Swaps in a nanobody against a YD repeat-containing protein

The target was a YD repeat-containing protein from Pseudomonadota.

Target sequence: MAEEPSGTCRYFVTYSGVKLPLRLLNELDASQLENRNTYFRGYFDDQDHLVKLQKIVYSEIEMEHRYTYQSDGRLKHAEIIDAEGEVTAMAFD

Starting nanobody, numbered sequentially along the chain: QVQLVESGGGLVQAGASLRLSCAASGSISSDDIIIMGWYRQAPGKQRELVAAIATGQDTPNYADSVKGRFTISRDRAKNMVYLQMNSLKPEDTAVYYCNFIYNRGDSLKRSWGQGTQVTVSS

In silico complex, binder last:
Amino acid sequence: MAEEPSGTCRYFVTYSGVKLPLRLLNELDASQLENRNTYFRGYFDDQDHLVKLQKIVYSEIEMEHRYTYQSDGRLKHAEIIDAEGEVTAMAFD
Amino acid sequence: QVQLVESGGGLVQAGASLRLSCAASGSISSDDIIIMGWYRQAPGKQRELVAAIATGQDTPNYADSVKGRFTISRDRAKNMVYLQMNSLKPEDTAVYYCNFIYNRGDSLKRSWGQGTQVTVSS
Repeated sequence: MAEEPSGTCRYFVTYSGVKLPLRLLNELDASQLENRNTYFRGYFDDQDHLVKLQKIVYSEIEMEHRYTYQSDGRLKHAEIIDAEGEVTAMAFD
Repeated sequence: QVQLVESGGGLVQAGASLRLSCAASGSISSDDIIIMGWYRQAPGKQRELVAAIATGQDTPNYADSVKGRFTISRDRAKNMVYLQMNSLKPEDTAVYYCNFIYNRGDSLKRSWGQGTQVTVSS
């Protein structure tokens, strides 16, 4: 049973980029989310930094990214967790 | 559809060097690659990260046991990643796997190579 993520929860159609953290795009409101089986769920801290990104497919988490940040906003750490449970952890200077 | 092909493994004496290569093929652009890395698995142990570099990252990540001895590098134009292994020790003996994390459609995918055996005799 996963703990409730802290921060603001928002929903998106997709993401862009290849540099971490990925950028979530095309934000969805509740009516747009109702008709989707696949979407992205993002959790943001009080400085509007993305701290958790989840791809949702048929109500299941297919993939999850976890991000932490330095005090100046630069990415400090990222974890990428795929559907098979394989974790890739990266530290940034 | 991304295929990874490893080469460069073998049997060497302690203190020797080896260079592993990994070529990515198929319909992938270097602009789609998020992370490239090397993992290893010794018999009876869990697979562990050896070295990895993310797109846009200046300083690669290394396992503590290989820092100062191993160097990861990439050739962006050829979608190649390399692992230079210096001052090899018997405890470096393992099957080494190349791994890419990349964009495919609106999803991230992971591909593994077949693995290449590195054996370091004392």

All structures and outcomes here were computed rather than measured, and real binding may differ.

The first variant combined Asp32Asn and Ile35Leu in CDR1 with Arg110Lys in CDR3, and computed binding went down. Lys110 kept the salt bridge to target Asp82 but lost arginine's packing against target Glu86 and hydrogen bond to Thr88. Leu35 added a contact with that threonine, while position 32 still only grazed target Val18. The losses at 110 seemed the likeliest cost, and the starting design remained the baseline.

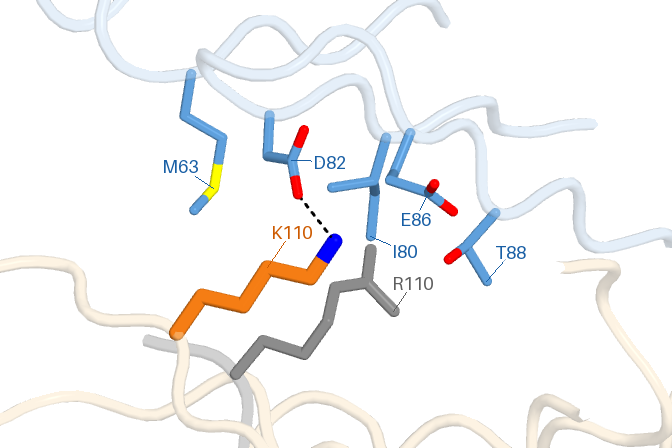
Arg110Lys beside target Asp82, Glu86 and Thr88, with the old side chain gray, the new one orange and target residues blue. Here and below, any dashes link polar atoms that lie close in one sampled model; only those that persist from model to model count as bonds in the text.

Ala54Trp, alone in CDR2, was predicted to diminish binding greatly. The alanine had rested against target Phe92, and with tryptophan the nanobody could not be placed reliably. There was probably no room for so large a ring.

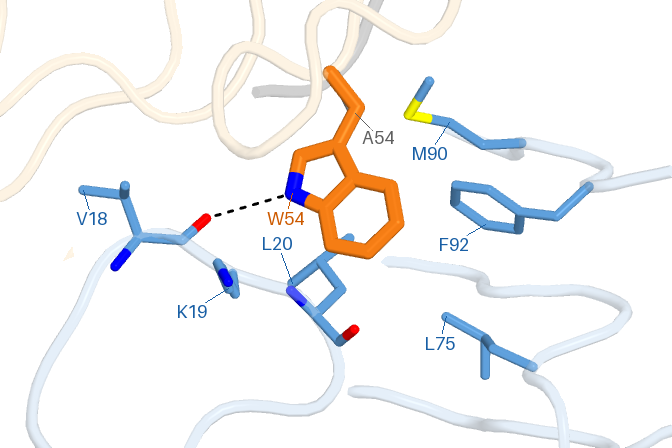
Ala54Trp among target Leu20, Met90 and Phe92.

With Gln57Asp in CDR2, predicted affinity decreased. Glutamine had hydrogen-bonded to the backbone of target Ala91 and packed against Phe92, whereas aspartate only brushed the ring. Being shorter and lacking a side-chain hydrogen-bond donor, it presumably could not do the amide's job.

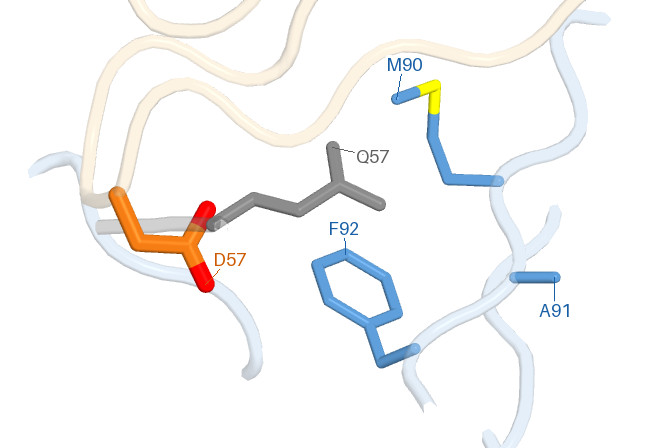
Gln57Asp near target Ala91 and Phe92.

Pairing Gly56Arg with Asn61Asp in CDR2 made the modelled interaction weaker. Arg56 gained packing against target Val18 and Lys19. Asp61 kept its hydrogen bond to the backbone of target Ala91 but stopped packing against that residue, and binder Gln57 moved its own bond from there to the backbone of target Leu20. A looser hold on the Ala91 strand may have outweighed the gains.

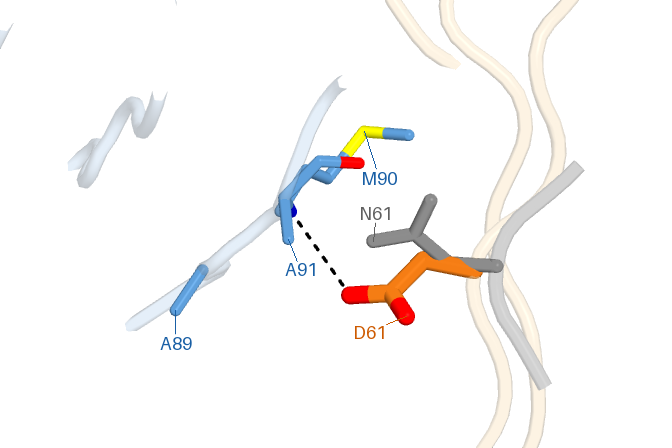
Asn61Asp alongside target Ala89, Met90 and Ala91.

Gly105Asp and Ser107Asp in CDR3 left computed binding about the same, and neither was kept. Asp105 found no steady partner. Asp107 turned serine's hydrogen bond with target Lys55 into a salt bridge but sat near target Glu62, so attraction and repulsion may have cancelled.

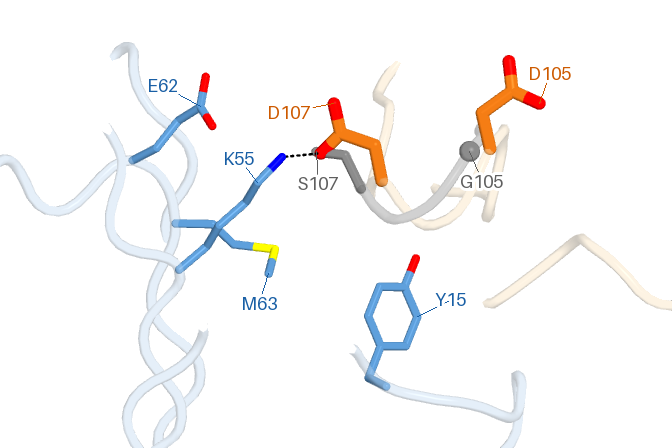
Ser107Asp and Gly105Asp with target Tyr15, Lys55 and Glu62.

When Gln57Ser in CDR2 joined Ser107Arg and Arg110Asn in CDR3, predicted affinity decreased sharply. No dependable complex emerged. The swaps shortened the side chain that had reached target Ala91, put a positive charge where serine had bonded target Lys55, and removed the one paired with target Asp82. Any of these could have contributed.

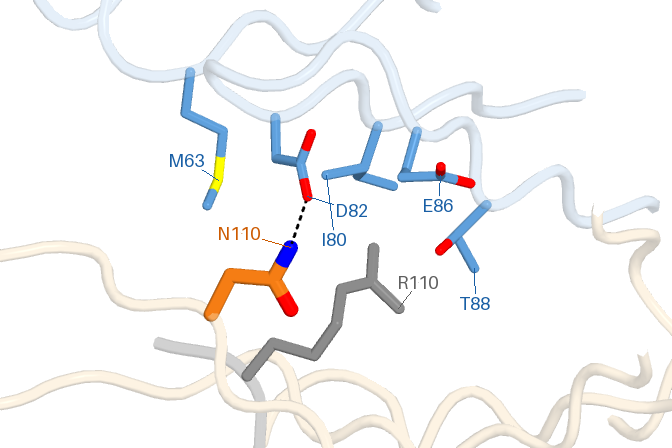
Arg110Asn with target Asp82, Glu86 and Thr88.

Computed binding also went far down with Ile35Phe in CDR1 and Ser107Val in CDR3. The complex was too uncertain to read. Valine lacks the hydroxyl that had bonded target Lys55, and phenylalanine might have fitted differently from isoleucine against target Met90, but the two effects could not be separated.

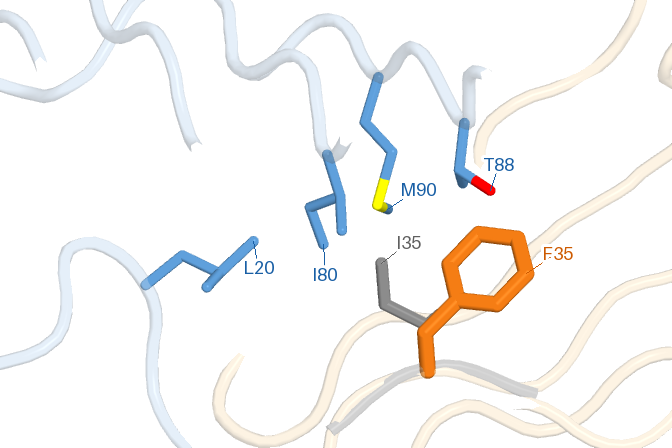
Ile35Phe near target Ile80, Thr88 and Met90.

A CDR2 variant carrying Ile53Ala, Gln57Ile and Asn61Leu made the modelled interaction much weaker and gave no trustworthy structure. Ile53 had hardly met the target, but both amides had hydrogen-bonded to the backbone of target Ala91. Hydrocarbon side chains cannot do that, which plausibly left the strand's polar groups unsatisfied.

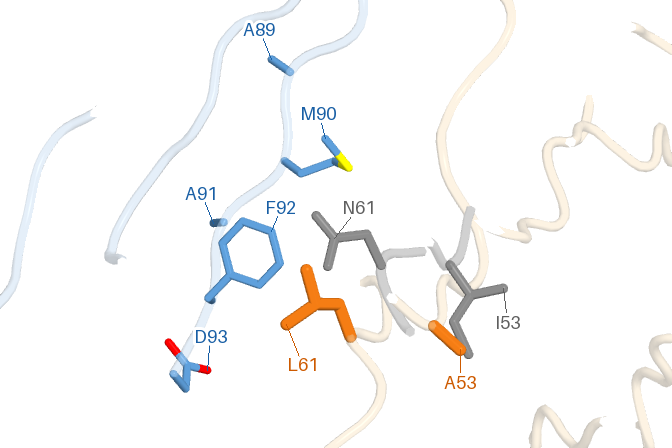
Asn61Leu and Ile53Ala beside target Met90, Ala91 and Phe92.

Ile35Tyr, Gln57Asn and Asn103His, one in each CDR, were together predicted to boost binding, and this variant became the baseline. Tyr35 covered target Thr88 as well as Met90. Asn57 bonded to the target backbone at Leu20 instead of Ala91, nestling against Lys19, Leu20 and Phe92. His103 preserved the hydrogen bonds to target Tyr15 and the Gly17 backbone while reaching Leu22. The broader packing apparently outweighed losses such as binder Tyr39's bond to target Thr88, though no single swap could be credited.

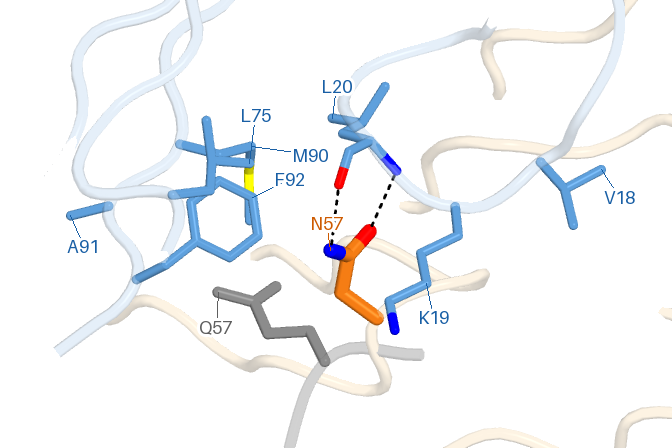
Gln57Asn among target Lys19, Leu20, Ala91 and Phe92.

On that baseline, Ile101Leu in CDR3 increased predicted affinity and was carried forward. Leucine still lay against target Thr88 and now met Ile80 too, although binder Leu108 lost contact with target His65. Moving the branch one carbon outward probably fitted this surface better at no extra volume.

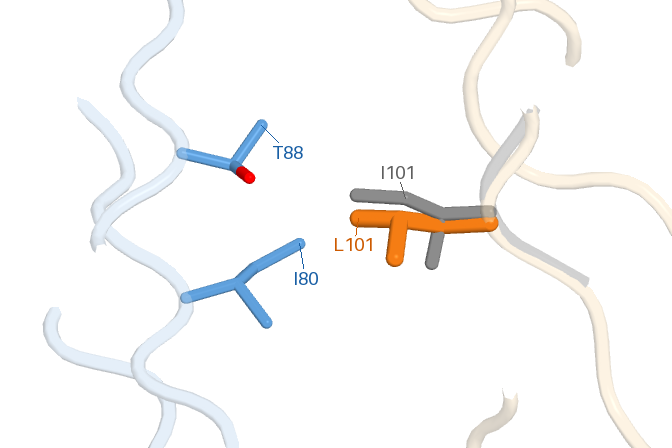
Ile101Leu with target Ile80 and Thr88.

With Ile33Phe in CDR1, Ala54Thr in CDR2 and His103Ile in CDR3, computed binding went down steeply. The nanobody had no well-defined position. Isoleucine could not reproduce histidine's side-chain hydrogen bonds to target Tyr15 and Gly17, and threonine may have crowded target Met90 and Phe92. Ile33 had only skimmed target Val18.

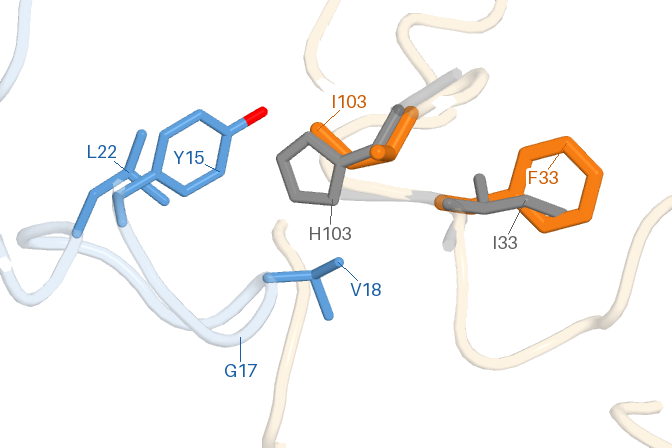
His103Ile and Ile33Phe near target Tyr15, Gly17 and Val18.

Arg110Leu, alone in CDR3, made the modelled interaction far weaker. Arginine had formed salt bridges with target Asp82 and Glu86 and a hydrogen bond to Thr88. Leucine merely leaned on the threonine, and the nanobody shifted. This isolated the importance of Arg110, most likely as a charged partner for the acidic patch.

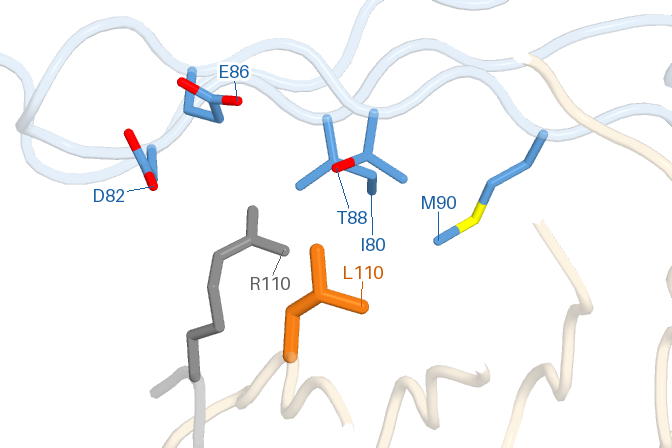
Arg110Leu facing target Asp82, Glu86 and Thr88.

Combining Ile34Phe and Tyr35Phe in CDR1 with Arg110Lys in CDR3 was predicted to diminish binding severely. Phe34 added target Ile80 to its Val18 contact, and Phe35 packed as tyrosine had. Lys110 retained the salt bridges but lost the hydrogen bond to target Thr88 and the packing against Glu86. Charge alone may therefore be insufficient, although the CDR1 swaps could have shared the cost.

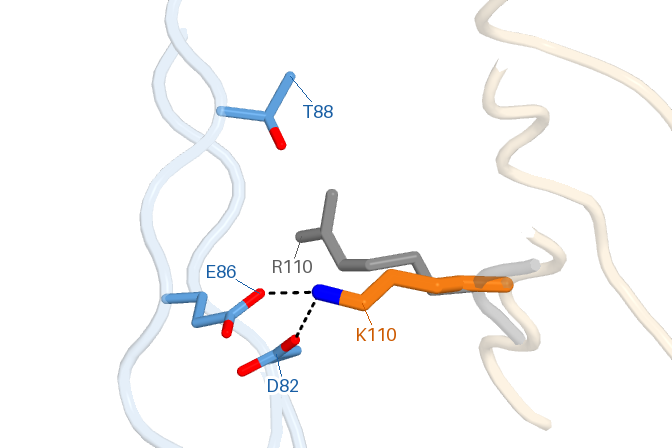
Arg110Lys with target Asp82, Glu86 and Thr88.

Predicted affinity decreased greatly with Ala52Leu in CDR2. Leucine packed against target Met90, which alanine had scarcely reached, but binder Ala54 lost its contact with that methionine. Binder Leu101 also came away from target Thr88, and binder His103 lost its hydrogen bond to target Tyr15. The extra bulk seemed to disturb the fit well beyond CDR2.

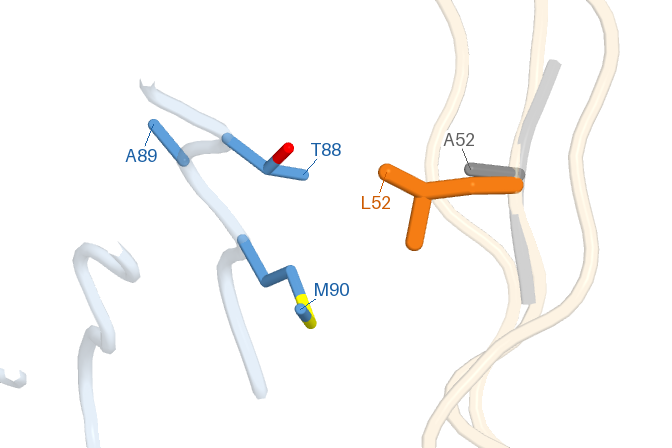
Ala52Leu alongside target Thr88, Ala89 and Met90.

Asp31Tyr and Asp32Pro in CDR1, with Asp106Pro in CDR3, sent computed binding far down. Tyr31 made no lasting contact, while Pro32 settled against target Val18. Pro106 kept a backbone hydrogen bond to target Lys55 but gave up aspartate's salt bridge to it and packing against target Phe40. Binder His103 also lost its bond to target Gly17. Both the missing charge and proline's constraint on the loops may have mattered.

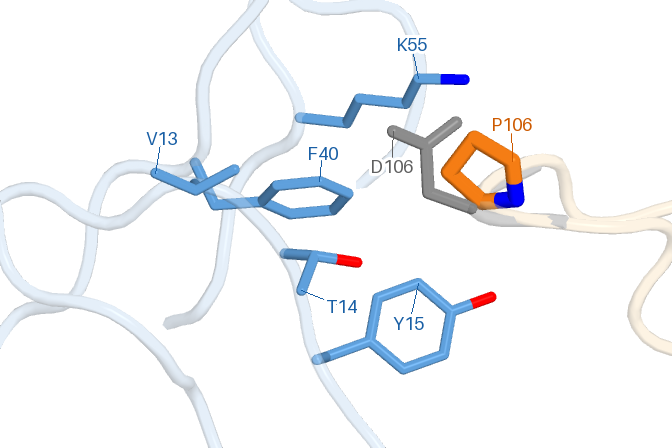
Asp106Pro near target Tyr15, Phe40 and Lys55.

With Thr59Trp in CDR2 and Ser107Thr in CDR3, the modelled interaction got stronger, and both entered the baseline. Trp59 kept the packing against target Phe92 and added a hydrogen bond to the Ala91 backbone, a role suited to a broad ring bearing an NH. Thr107 conserved the hydroxyl and the bond to target Lys55, while binder Asp106 gained contact with target Tyr15. Neither swap was tested alone.

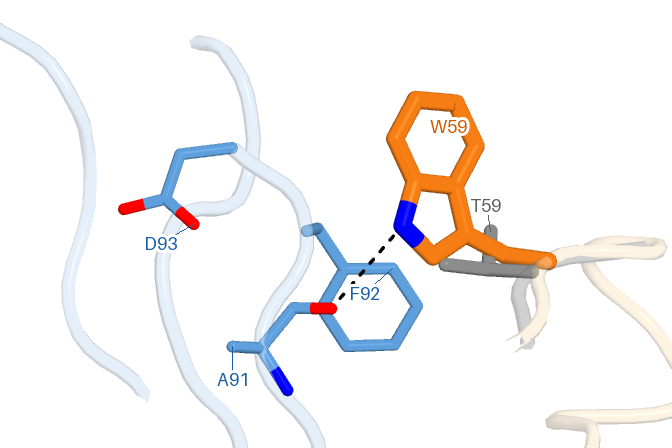
Thr59Trp beside target Ala91, Phe92 and Asp93.

Tyr35Gly in CDR1 plus His103Glu and Arg110Asn in CDR3 brought a large decrease in predicted affinity. No reliable arrangement was found. The likely costs were losing the ring over target Thr88 and Met90, the ring against target Tyr15, and the charge facing target Asp82 and Glu86.

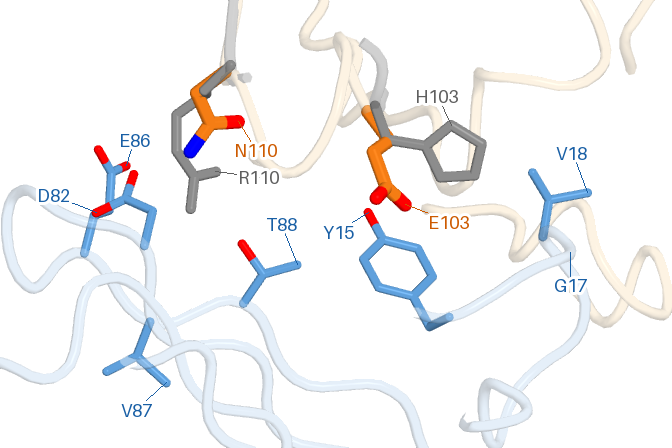
Arg110Asn and His103Glu, laid onto the earlier design's pose, with target Tyr15, Asp82 and Glu86.

Gly56Glu in CDR2 and Arg110Pro in CDR3 were predicted to diminish binding heavily. Glu56 picked up target Val18, but proline lost arginine's salt bridges and hydrogen bonds and only grazed target Thr88. The nanobody moved, with its Tyr35 leaving that threonine for target Lys19 and Leu20. As with Arg110Leu, this suggested that arginine helped set the orientation.

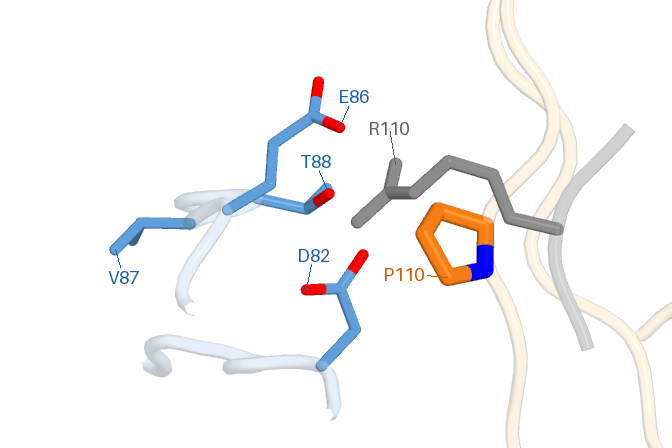
Arg110Pro near target Asp82, Glu86 and Thr88.

Trp59Gln in CDR2, with His103Asn and Lys109Pro in CDR3, made the modelled interaction much weaker and left its geometry uncertain. The swaps removed the rings lying against target Phe92 and Tyr15, though the starting design had managed without either and had itself carried Asn103. Lys109 had no steady target partner, but proline there may have distorted the backbone next to binder Arg110.

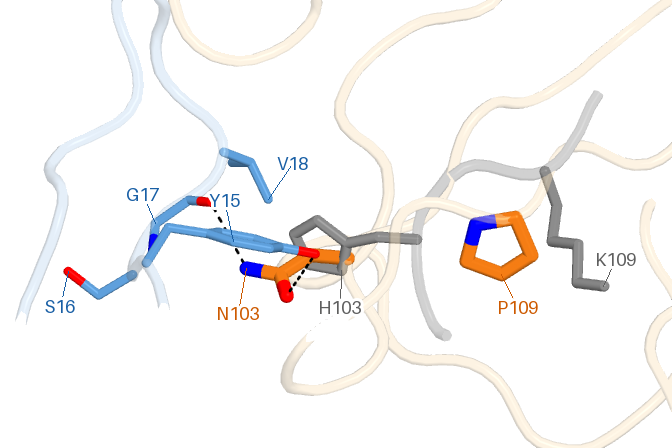
His103Asn and Lys109Pro with target Tyr15, Gly17 and Val18.

The best design overall carried Ile35Tyr, Gln57Asn, Thr59Trp, Ile101Leu, Asn103His and Ser107Thr. Its predicted binding was far stronger than the start's, and its interface was modelled with confidence.

Final sequence: QVQLVESGGGLVQAGASLRLSCAASGSISSDDIIYMGWYRQAPGKQRELVAAIATGNDWPNYADSVKGRFTISRDRAKNMVYLQMNSLKPEDTAVYYCNFLYHRGDTLKRSWGQGTQVTVSS

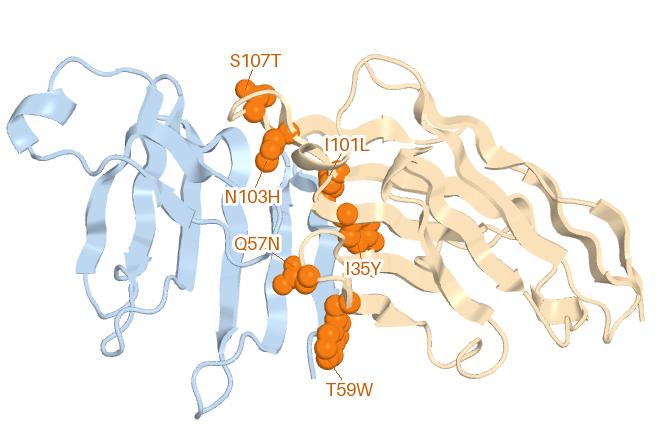
The whole final complex, with the target pale blue, the binder pale orange and side chains that differ from the start as orange spheres.

Against this target, the predictions favored arginine at binder position 110, pairing with target Asp82 and Glu86 while hydrogen-bonding to Thr88. They favored packing across target Ile80, Thr88 and Met90, supplied by binder Leu101 and Tyr35. CDR2 did best with side chains that both packed and hydrogen-bonded to the target backbone: Asn57 at target Leu20, and Trp59 and Asn61 at target Ala91. In CDR3, the preferred set was a polar ring, His103, against target Tyr15, with acidic Asp106 and a hydroxyl at 107 engaging target Lys55. Of the retained swaps, only Ile101Leu was shown to help on its own.

The predictions argued against enlarging binder Ala52 or Ala54, which lay close to target Met90 and Phe92, against aspartate at 57, and against replacing Arg110, since every variant that did so fell behind, even with lysine. Variants that put prolines in CDR3, or purely hydrophobic side chains at binder positions 57, 61, 103 or 107, also fared poorly, although those swaps always came with others.